The target is a bacterial HEPN domain-containing protein: MNDVRPERAWFEKADQDLEMARRALGPEKPLPGMACYHAQQCAEKYLKGYLIAQSISFRFVHDLVYLTQLCTTQESVFEKLMSAAEILGEYGVTMRYPMEDLEEPDIEAAREAIELAEQVVALVRRVS

The starting antibody Fv, numbered sequentially along each chain: VH: EVQLEQSGAELMKPGASVKISCKATGYTFTDNEMEWIKQRPGHSLEWIGEIGDPDGLAYYNEKVKGKVTFTADASSNTAYMQLSSLTSEDSAVYYCAREFFSRIYWGQGTTLTVSS VL: DIELTQSPATLSVTPGDSVSLSCRASQSIHKLLHWYQQKSHESPRLLIKYANQLISGIPSRFSGSGSGTDFTLSINSVETEDFGVYFCQQLLSLPVTFGGGTKLDIK

This is the structural model for those sequences.
């Protein structure tokens, strides 16, 4: 029996991203863009961790819609996350780089992003 | 403004090896992600595989196993595809492509001609 | 491997016609399908992501529909710059695969 669970490392890193998202939205000088980014990273890592736990190969991408659709092939309940994947998917790597013509998220968008990431975490934990 | 610039056309003899490069410009990537696609004249696109970040892991289409090797140099933002033991079946245009924030960027293509 | 069958292989039309191009997958790929356009001597250009998401900068006369195994790319009122070859691509399983293409020719 192999007691190493490679998906656990992904979940641990994702939990760090969620904590960073919450801290970025703290009361002193909030950084809503960074909170959204880390919420997106949390969701990405949880979905990839689930796929690894299911021994499902996936492409080397950051696209949450792709990852969620892949998860749905294993558990249809993942379809409930498709809206979350679409919203969070806008907050990927490009939020770190002002070269893109993107509207900056506000505090309410960041709170929504964190709540959506929490939904992804909860679902993955429930079915794992 | 992201652009993928591929190395120039190659004329090779059967049995040789060739290395095609794909340099990303317009953005400093922290990963080595790149996919490679083959297109023979008048034919459809054939996915060769991809190299991923950060482990440098590669996935190869089974049809090209043993023929193709992917490498990358993060310090120069350049990915490479080496083809070995060339035959006339390897004559094609080869593209690199990568996803970056909801878009897929394609190189201009590298024409490889293998003839005796 | 997931096989994609595009039909028709060639479609001859007059500018101004509206057309539909078909892509059928050998098994359900949900909405994990992209549409590409390739003009002679050019790199492929992404038109549609995930069956129906039009890429920014692509003319609105292009649209995509379908899910599961049957997908359609529609062009409303074809323009002269639309002639070329159209490919579908599935991303559900590795290896990634493309359809054989549909050539859109002037009549």
């Amino acid at each position: 029996m192999n007691d190493v669970r490679p998906e656990r490392a992904w979940f641990e890193k994702a939990d760090q991203d969620l904590e960073m998202a919450r801290r970025a939205l703290g009361p002193e000088k909030p950084l809503p863009g960074m909170a959204c980014y880390h919420a997106q990273q949390c969701a990405e890592k949880y979905l990839k961790g689930y796929l690894i736990a299911q021994s499902i190969s996936f492409r080397f991408v950051h696209d949450l819609v792709y990852l969620t659709q892949l998860c749905t092939t294993q558990e249809s309940v993942f379809e409930k996350l498709m809206s979350a994947a679409e919203i969070l998917g806008e907050y990927g790597v490009t939020m770190r780089y002002p070269m893109e013509d993107l509207e900056e998220p506000d505090i309410e968008a960041a709170r929504e992003a964190i709540e959506l990431a929490e939904q992804v975490v909860a679902l993955v934990r429930r079915v794992s | 403004e992201v652009q993928l610039e591929q190395s120039g056309a190659e004329l090779m003899k059967p049995g040789a090896s060739v290395k095609i490069s794909c340099k990303a410009t317009g953005y400093t990537f922290t990963d080595n992600e790149m996919e490679w696609i083959k297109q023979r004249p008048g034919h459809s696109l054939e996915w060769i595989g991809e190299i991923g970040d950060p482990d440098g892991l590669a996935y190869y289409n089974e049809k090209v196993k043993g023929k193709v090797t992917f490498t990358a140099d993060a310090s120069s933002n350049t990915a490479y595809m080496q083809l070995s033991s060339l035959t006339s079946e390897d004559s094609a245009v080869y593209y690199c492509a990568r996803e970056f924030f909801s878009r897929i960027y394609w190189g201009q293509g590298t024409t490889l001609t293998v003839s005796s | 491997d997931i096989e994609l069958t595009q039909s028709p292989a060639t479609l001859s039309v007059t500018p101004g016609d509206s057309v539909s191009l078909s892509c059928r997958a050998s098994q359900s790929i949900h909405k994990l399908l992209h549409w590409y356009q390739q003009k002679s001597h050019e790199s492929p250009r992404l038109l549609i992501k995930y069956a129906n998401q039009l890429i920014s900068g692509i003319p609105s006369r292009f649209s995509g529909s379908g899910s599961g195994t049957d997908f359609t790319l529609s062009i409303n009122s074809v323009e002269t710059e639309d002639f070329g070859v159209y490919f579908c691509q599935q991303l559900l399983s590795l290896p990634v695969t493309f359809g054989g293409g549909t050539k859109l020719d002037i009549k």

All structures and outcomes here are computed, with each effect judged by comparing predicted interfaces, and none is measured.

Does VH Y27K + VH I51F + VH F101Y cost the starting design affinity? VH Tyr27 (CDR-H1) rests on target Tyr97, VH Ile51 (CDR-H2) grazes target Phe60, and VH Phe101 (CDR-H3) leans on target Leu102.

Prediction: No, affinity is about preserved. VH Lys27 meets target Met99, VH Phe51 still grazes target Phe60, and VH Tyr101 reaches target Val93 and Tyr97. This looks like an even trade, and the start remains the working design.

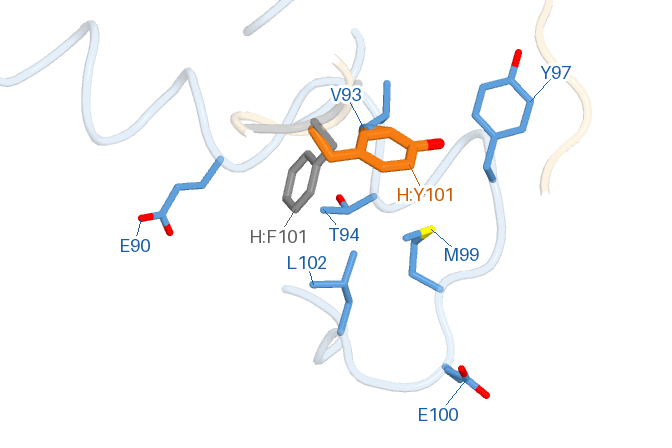
VH F101Y (old side chain gray, new orange) near target Val93, Tyr97 and Leu102 (blue). Throughout, dashed lines are the polar contacts of just the one model drawn; a bond that most other predictions lack is treated as absent in the text.

Following VH Y27F + VL L32A + VL L94I, how does binding compare with the working design? VH Tyr27 contacts target Tyr97, VL Leu32 (CDR-L1) lies against target Tyr66 and Gln69, and VL Leu94 (CDR-L3) brushes target Ser57 to Arg59.

Prediction: It binds worse, and the step is dropped. VH Phe27 adds target Met99 and VL Ile94 meets target Arg59, but VL Ala32 hardly reaches the target. VL Lys49 also loses its salt bridge to target Asp63. Alanine may be too small to fill leucine's place.

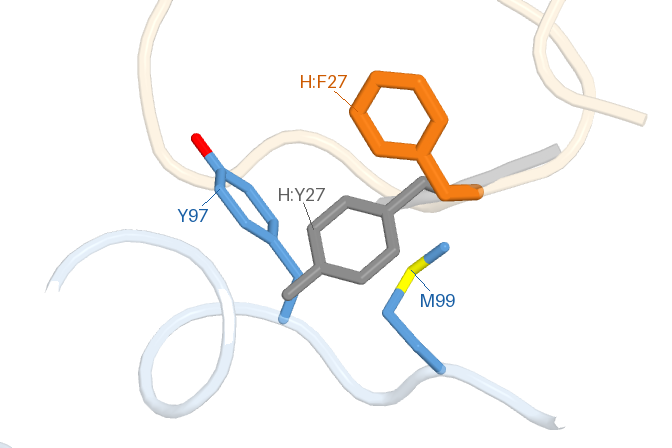
VH Y27F near target Tyr97 and Met99, with the old binder laid onto the new pose.

Does VH E50A + VL Y50W + VL L92R raise, lower or preserve binding? VH Glu50 (CDR-H2) pairs with target Arg59 and hydrogen-bonds to the target's Phe60 backbone. VL Tyr50 (CDR-L2) bonds to target Asp63 and covers Val65 and Tyr66, while VL Leu92 (CDR-L3) skims target Leu70 and Thr73.

Prediction: It roughly preserves it, so the working design stays. VH Ala50 loses contact, VL Trp50 keeps only the nonpolar contacts, and VL Arg92 meets target Thr73. VH Glu33 now pairs with target Arg59, perhaps compensating.

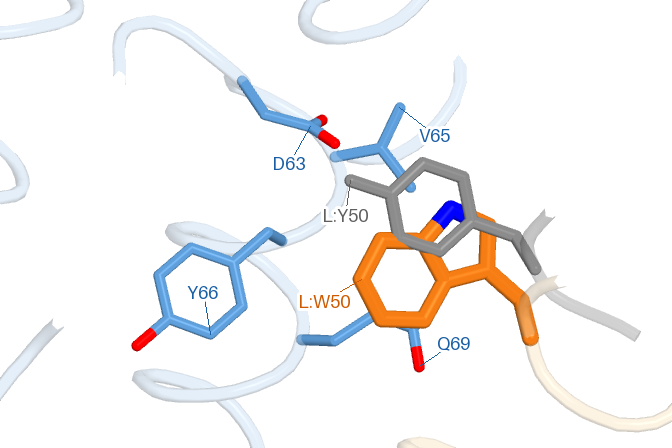
VL Y50W beside target Asp63, Val65 and Tyr66.

Does the VH G52A + VH F101V + VL L32Y variant lose affinity? VH Gly52 (CDR-H2) grazes target Phe60, VH Phe101 contacts target Leu102, and VL Leu32 sits on target Tyr66 and Gln69.

Prediction: Yes, affinity falls, and the variant is set aside. VH Ala52 meets target Phe60 and VL Tyr32 bonds to the target's Tyr66 backbone, but VH Val101 loses contact. VH Glu35 and VH Glu50 both lose their salt bridges to target Arg59, which probably outweighs the gains.

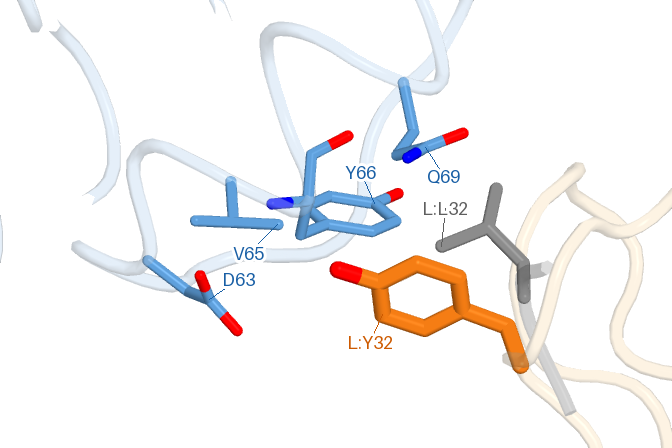
VL L32Y beside target Tyr66 and Gln69.

How does binding compare after VH Y27G + VH T30K + VL L94Y? VH Tyr27 rests on target Tyr97, VH Thr30 (CDR-H1) skims target Arg96, and VL Leu94 brushes target Ser57 to Arg59.

Prediction: It binds worse and is not kept. VL Tyr94 lies against target Arg59, but neither VH replacement holds a contact. Hydrogen bonds to target Phe60 and His62 disappear, suggesting a looser hold on that loop.

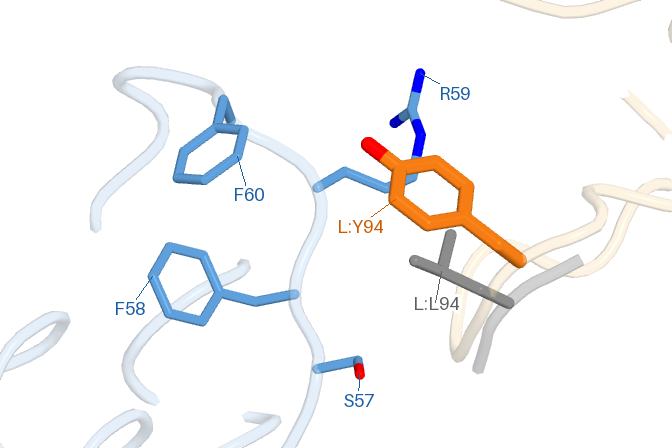
VL L94Y near target Ser57, Phe58, Arg59 and Phe60.

Is binding raised, lowered or preserved by VH E33D + VH E35S + VL I29D? In CDR-H1, VH Glu33 contacts target Phe60 and bonds to His62, and VH Glu35 pairs with target Arg59. VL Ile29 (CDR-L1) has no lasting contact.

Prediction: It is about preserved, and the working design is unchanged. The shorter VH Asp33 and VH Ser35 scarcely reach the target, and VL Asp29 stays clear. VH Glu99 picks up target Arg59, so one acid can apparently stand in for another.

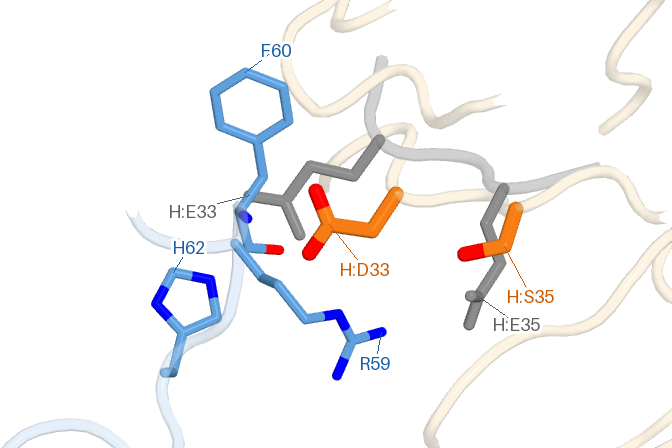
VH E33D + VH E35S near target Arg59, Phe60 and His62.

Does VH G52A + VL I29T + VL L32F cost affinity? VH Gly52 lies lightly against target Phe60, VL Ile29 makes no stable contact, and VL Leu32 touches target Tyr66 and Gln69.

Prediction: Yes, a great deal, and the step is discarded. The variant cannot be placed reliably on the target. A rigid ring may fit poorly at VL 32, but there are no dependable contacts to confirm this.

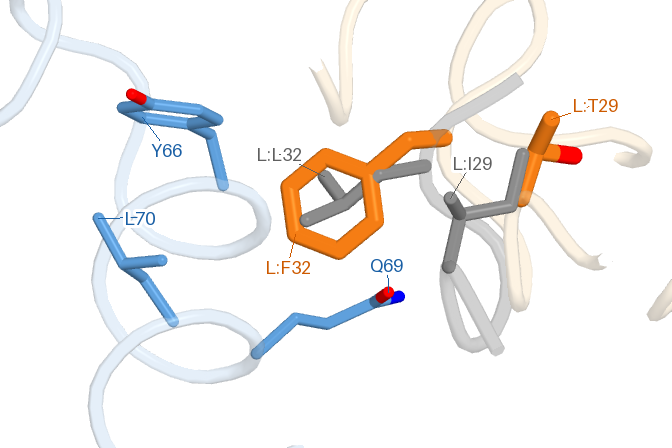
VL L32F + VL I29T near target Tyr66, Gln69 and Leu70.

Following VH L57F + VL L32Y + VL L92R, how does the binder compare? VH Leu57 (CDR-H2) grazes target Phe60, VL Leu32 sits on target Tyr66 and Gln69, and VL Leu92 skims target Leu70 and Thr73.

Prediction: It binds far worse and is dropped. Its position on the target is uncertain. VL L92R appeared earlier in a neutral variant and VL L32Y in a weaker one, so suspicion leans toward the tyrosine, though VH L57F is untested elsewhere.

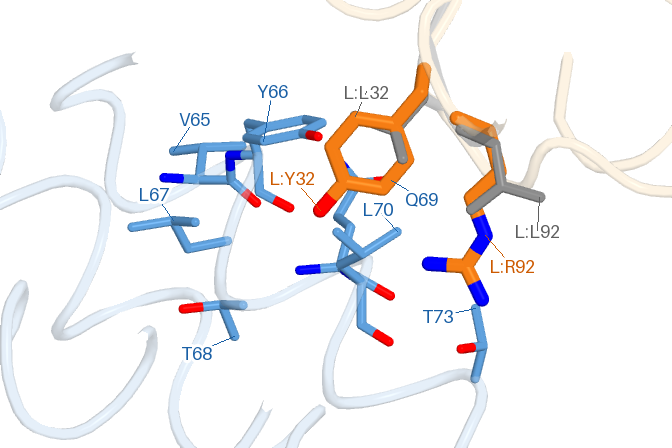
VL L32Y + VL L92R near target Tyr66, Gln69 and Thr73, with the variant laid onto the earlier design's pose.

Does VH E50R + VL Y50R + VL L91F raise, lower or preserve binding? VH Glu50 pairs with target Arg59, VL Tyr50 bonds to target Asp63 and covers Val65 and Tyr66, and VL Leu91 (CDR-L3) leans on target Arg59.

Prediction: It lowers it sharply, so the working design stands. No trustworthy arrangement emerges. Removing the charge at VH 50 was tolerated earlier, but reversing it plausibly repels target Arg59.

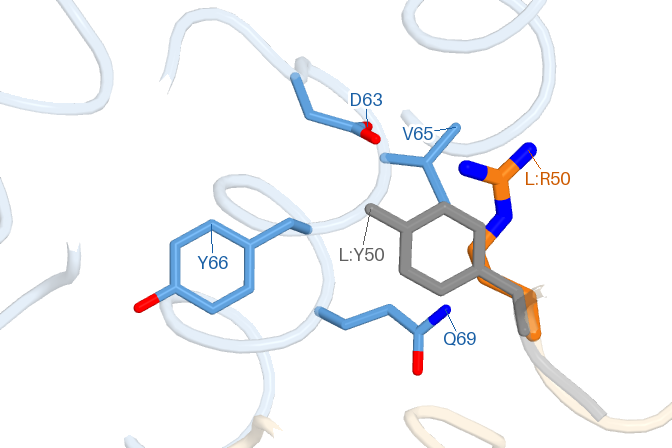
VL Y50R near target Asp63, Val65 and Tyr66, with the variant laid onto the earlier design's pose.

Does the VH Y27L + VL K31T + VL L32E variant lose affinity? VH Tyr27 contacts target Tyr97, VL Lys31 (CDR-L1) grazes target Gln69, and VL Leu32 rests on target Tyr66 and Gln69.

Prediction: Yes, and it is not carried forward. VH Leu27 loses contact, while both VL replacements keep the same neighbours. The binder shifts and both salt bridges to target Arg59 break, a likely cause of the loss.

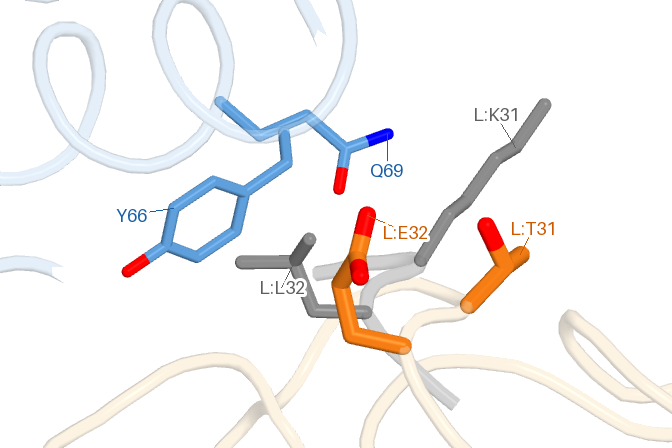
VL L32E + VL K31T beside target Tyr66 and Gln69.

How does binding compare after VH F101V + VL L32I + VL L91E? VH Phe101 touches target Leu102, VL Leu32 target Tyr66 and Gln69, and VL Leu91 target Arg59.

Prediction: It binds far worse and is set aside. The complex is too uncertain for contacts to explain why. Every variant replacing VL Leu32 has fared worse, hinting that its shape matters, although other replacements always came along.

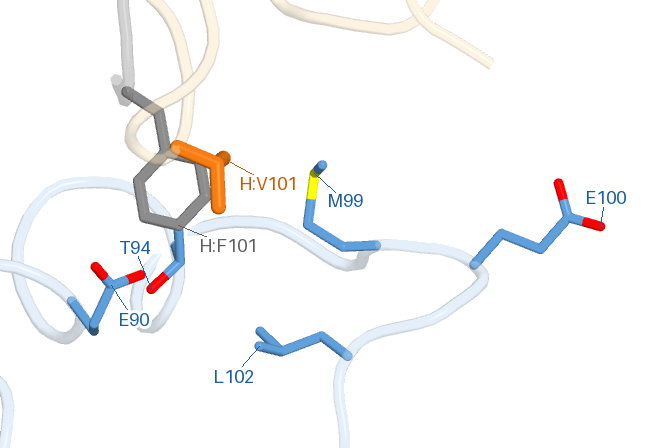
VH F101V near target Thr94, Met99 and Leu102.

Is binding raised, lowered or preserved by VH A58V + VH F101R + VL L92G? VH Ala58 (CDR-H2) has no lasting contact, VH Phe101 leans on target Leu102, and VL Leu92 skims target Leu70 and Thr73.

Prediction: It is raised, and this becomes the working design. VH Arg101 forms a salt bridge with target Asp101, and VH Thr30 bonds to target Tyr97. VH Val58 and VL Gly92 touch only lightly. A positive charge beside an acidic loop is the likeliest contributor, though it is not tested alone.

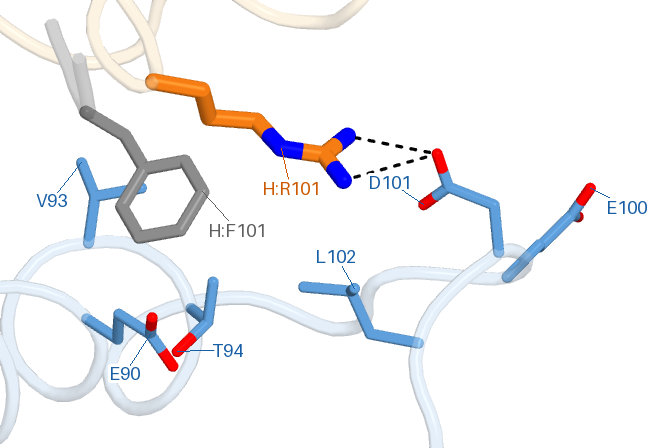
VH F101R near target Glu100, Asp101 and Leu102.

Does adding VH E33S + VH P54E + VL I55M cost affinity? VH Glu33 now only brushes target Phe60 to His62, while VH Pro54 (CDR-H2) and VL Ile55 (CDR-L2) make no stable contact.

Prediction: No, affinity rises, and all three are carried forward. VH Ser33 hydrogen-bonds to target Arg59 and the Phe60 backbone, and VH Asn32 to the target's His62 backbone. VH Phe29 takes over target Tyr97 from VH Thr30. The other replacements stay clear. Serine probably lets the two loops approach closely, which the charged glutamate and aspartate may not.

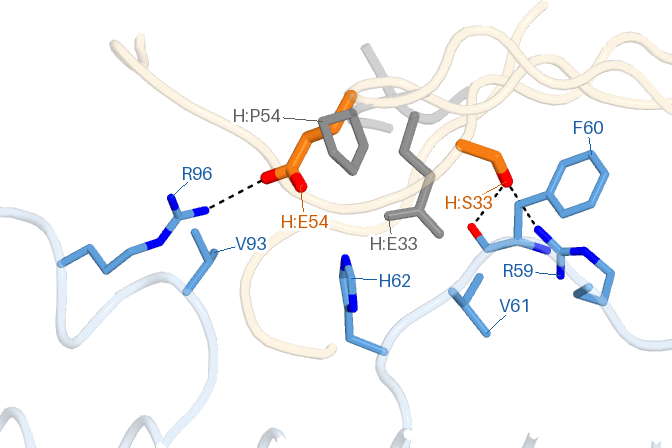
VH E33S + VH P54E with target Arg59, Phe60, Val61 and His62.

Following VH L57I + VH E99D + VH R101I, how does the binder compare? VH Leu57 now rests on target Phe60, and VH Glu99 (CDR-H3) sits near the like-charged target Asp63. VH Arg101 lies along target Thr94 and Met99 and pairs with Asp101.

Prediction: It binds worse, so the working design is retained. VH Ile57 and VH Asp99 behave like their predecessors. VH Ile101 keeps the packing but loses the salt bridge, suggesting that the charge matters. VH Asn32 also loses its bond to target His62.

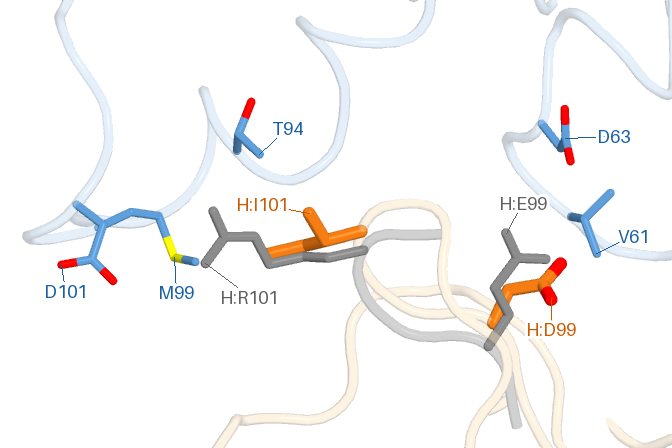
VH R101I + VH E99D near target Asp63, Thr94, Met99 and Asp101.

Does VH E35M + VL H30G + VL L91F raise, lower or preserve binding? VH Glu35 pairs with target Arg59, VL His30 (CDR-L1) bonds to target Gln69 and Glu79, and VL Leu91 now contacts target Tyr66.

Prediction: It lowers it greatly, and the step is dropped. VL Phe91 keeps its contact, but VH Met35 and VL Gly30 give up their polar bonds. VH Ser33 also releases target Arg59. Unlike with VH E35S, no other acid steps in, so both chains probably lose a foothold.

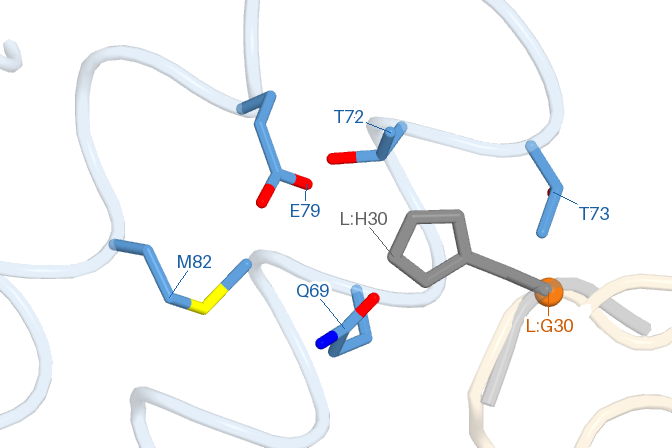
VL H30G near target Gln69, Thr72, Thr73 and Glu79.

The best design combines VH E33S + VH P54E + VH A58V + VH F101R + VL I55M + VL L92G. It has a confidently modelled interface and is predicted to bind far better than the start: VH: EVQLEQSGAELMKPGASVKISCKATGYTFTDNSMEWIKQRPGHSLEWIGEIGDEDGLVYYNEKVKGKVTFTADASSNTAYMQLSSLTSEDSAVYYCAREFRSRIYWGQGTTLTVSS VL: DIELTQSPATLSVTPGDSVSLSCRASQSIHKLLHWYQQKSHESPRLLIKYANQLMSGIPSRFSGSGSGTDFTLSINSVETEDFGVYFCQQLGSLPVTFGGGTKLDIK

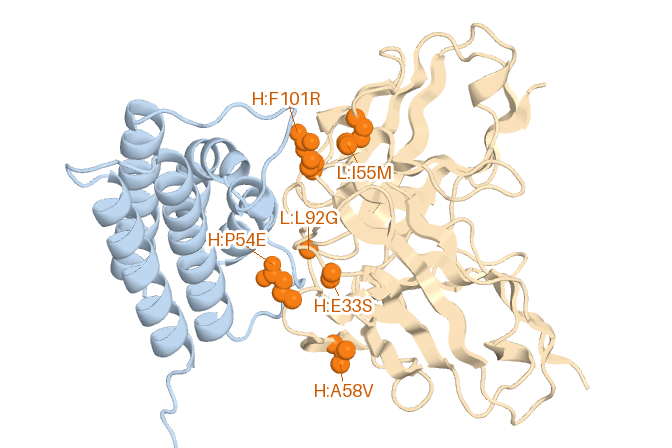
The final complex, with the target pale blue, the binder pale orange and side chains that differ from the start as orange spheres.

What, then, does this target want? At its Arg59 to His62 loop, the predictions favor acids at VH 35 and VH 50, a small hydrogen-bonding serine at VH 33, and nonpolar cover for target Phe60 from VH Leu57 and VH Tyr59. They favor arginine at VH 101, opposite target Asp101. Along the helix bearing target Tyr66 and Gln69, they favor VL Leu32, an aromatic at VL 50 and the hydrogen-bonding VL His30.

They argue against replacing VL Leu32, putting positive charge at VH 50, using valine or isoleucine at VH 101, or removing an acid from target Arg59 without a substitute. Because replacements always came in groups, each of these preferences remains an inference.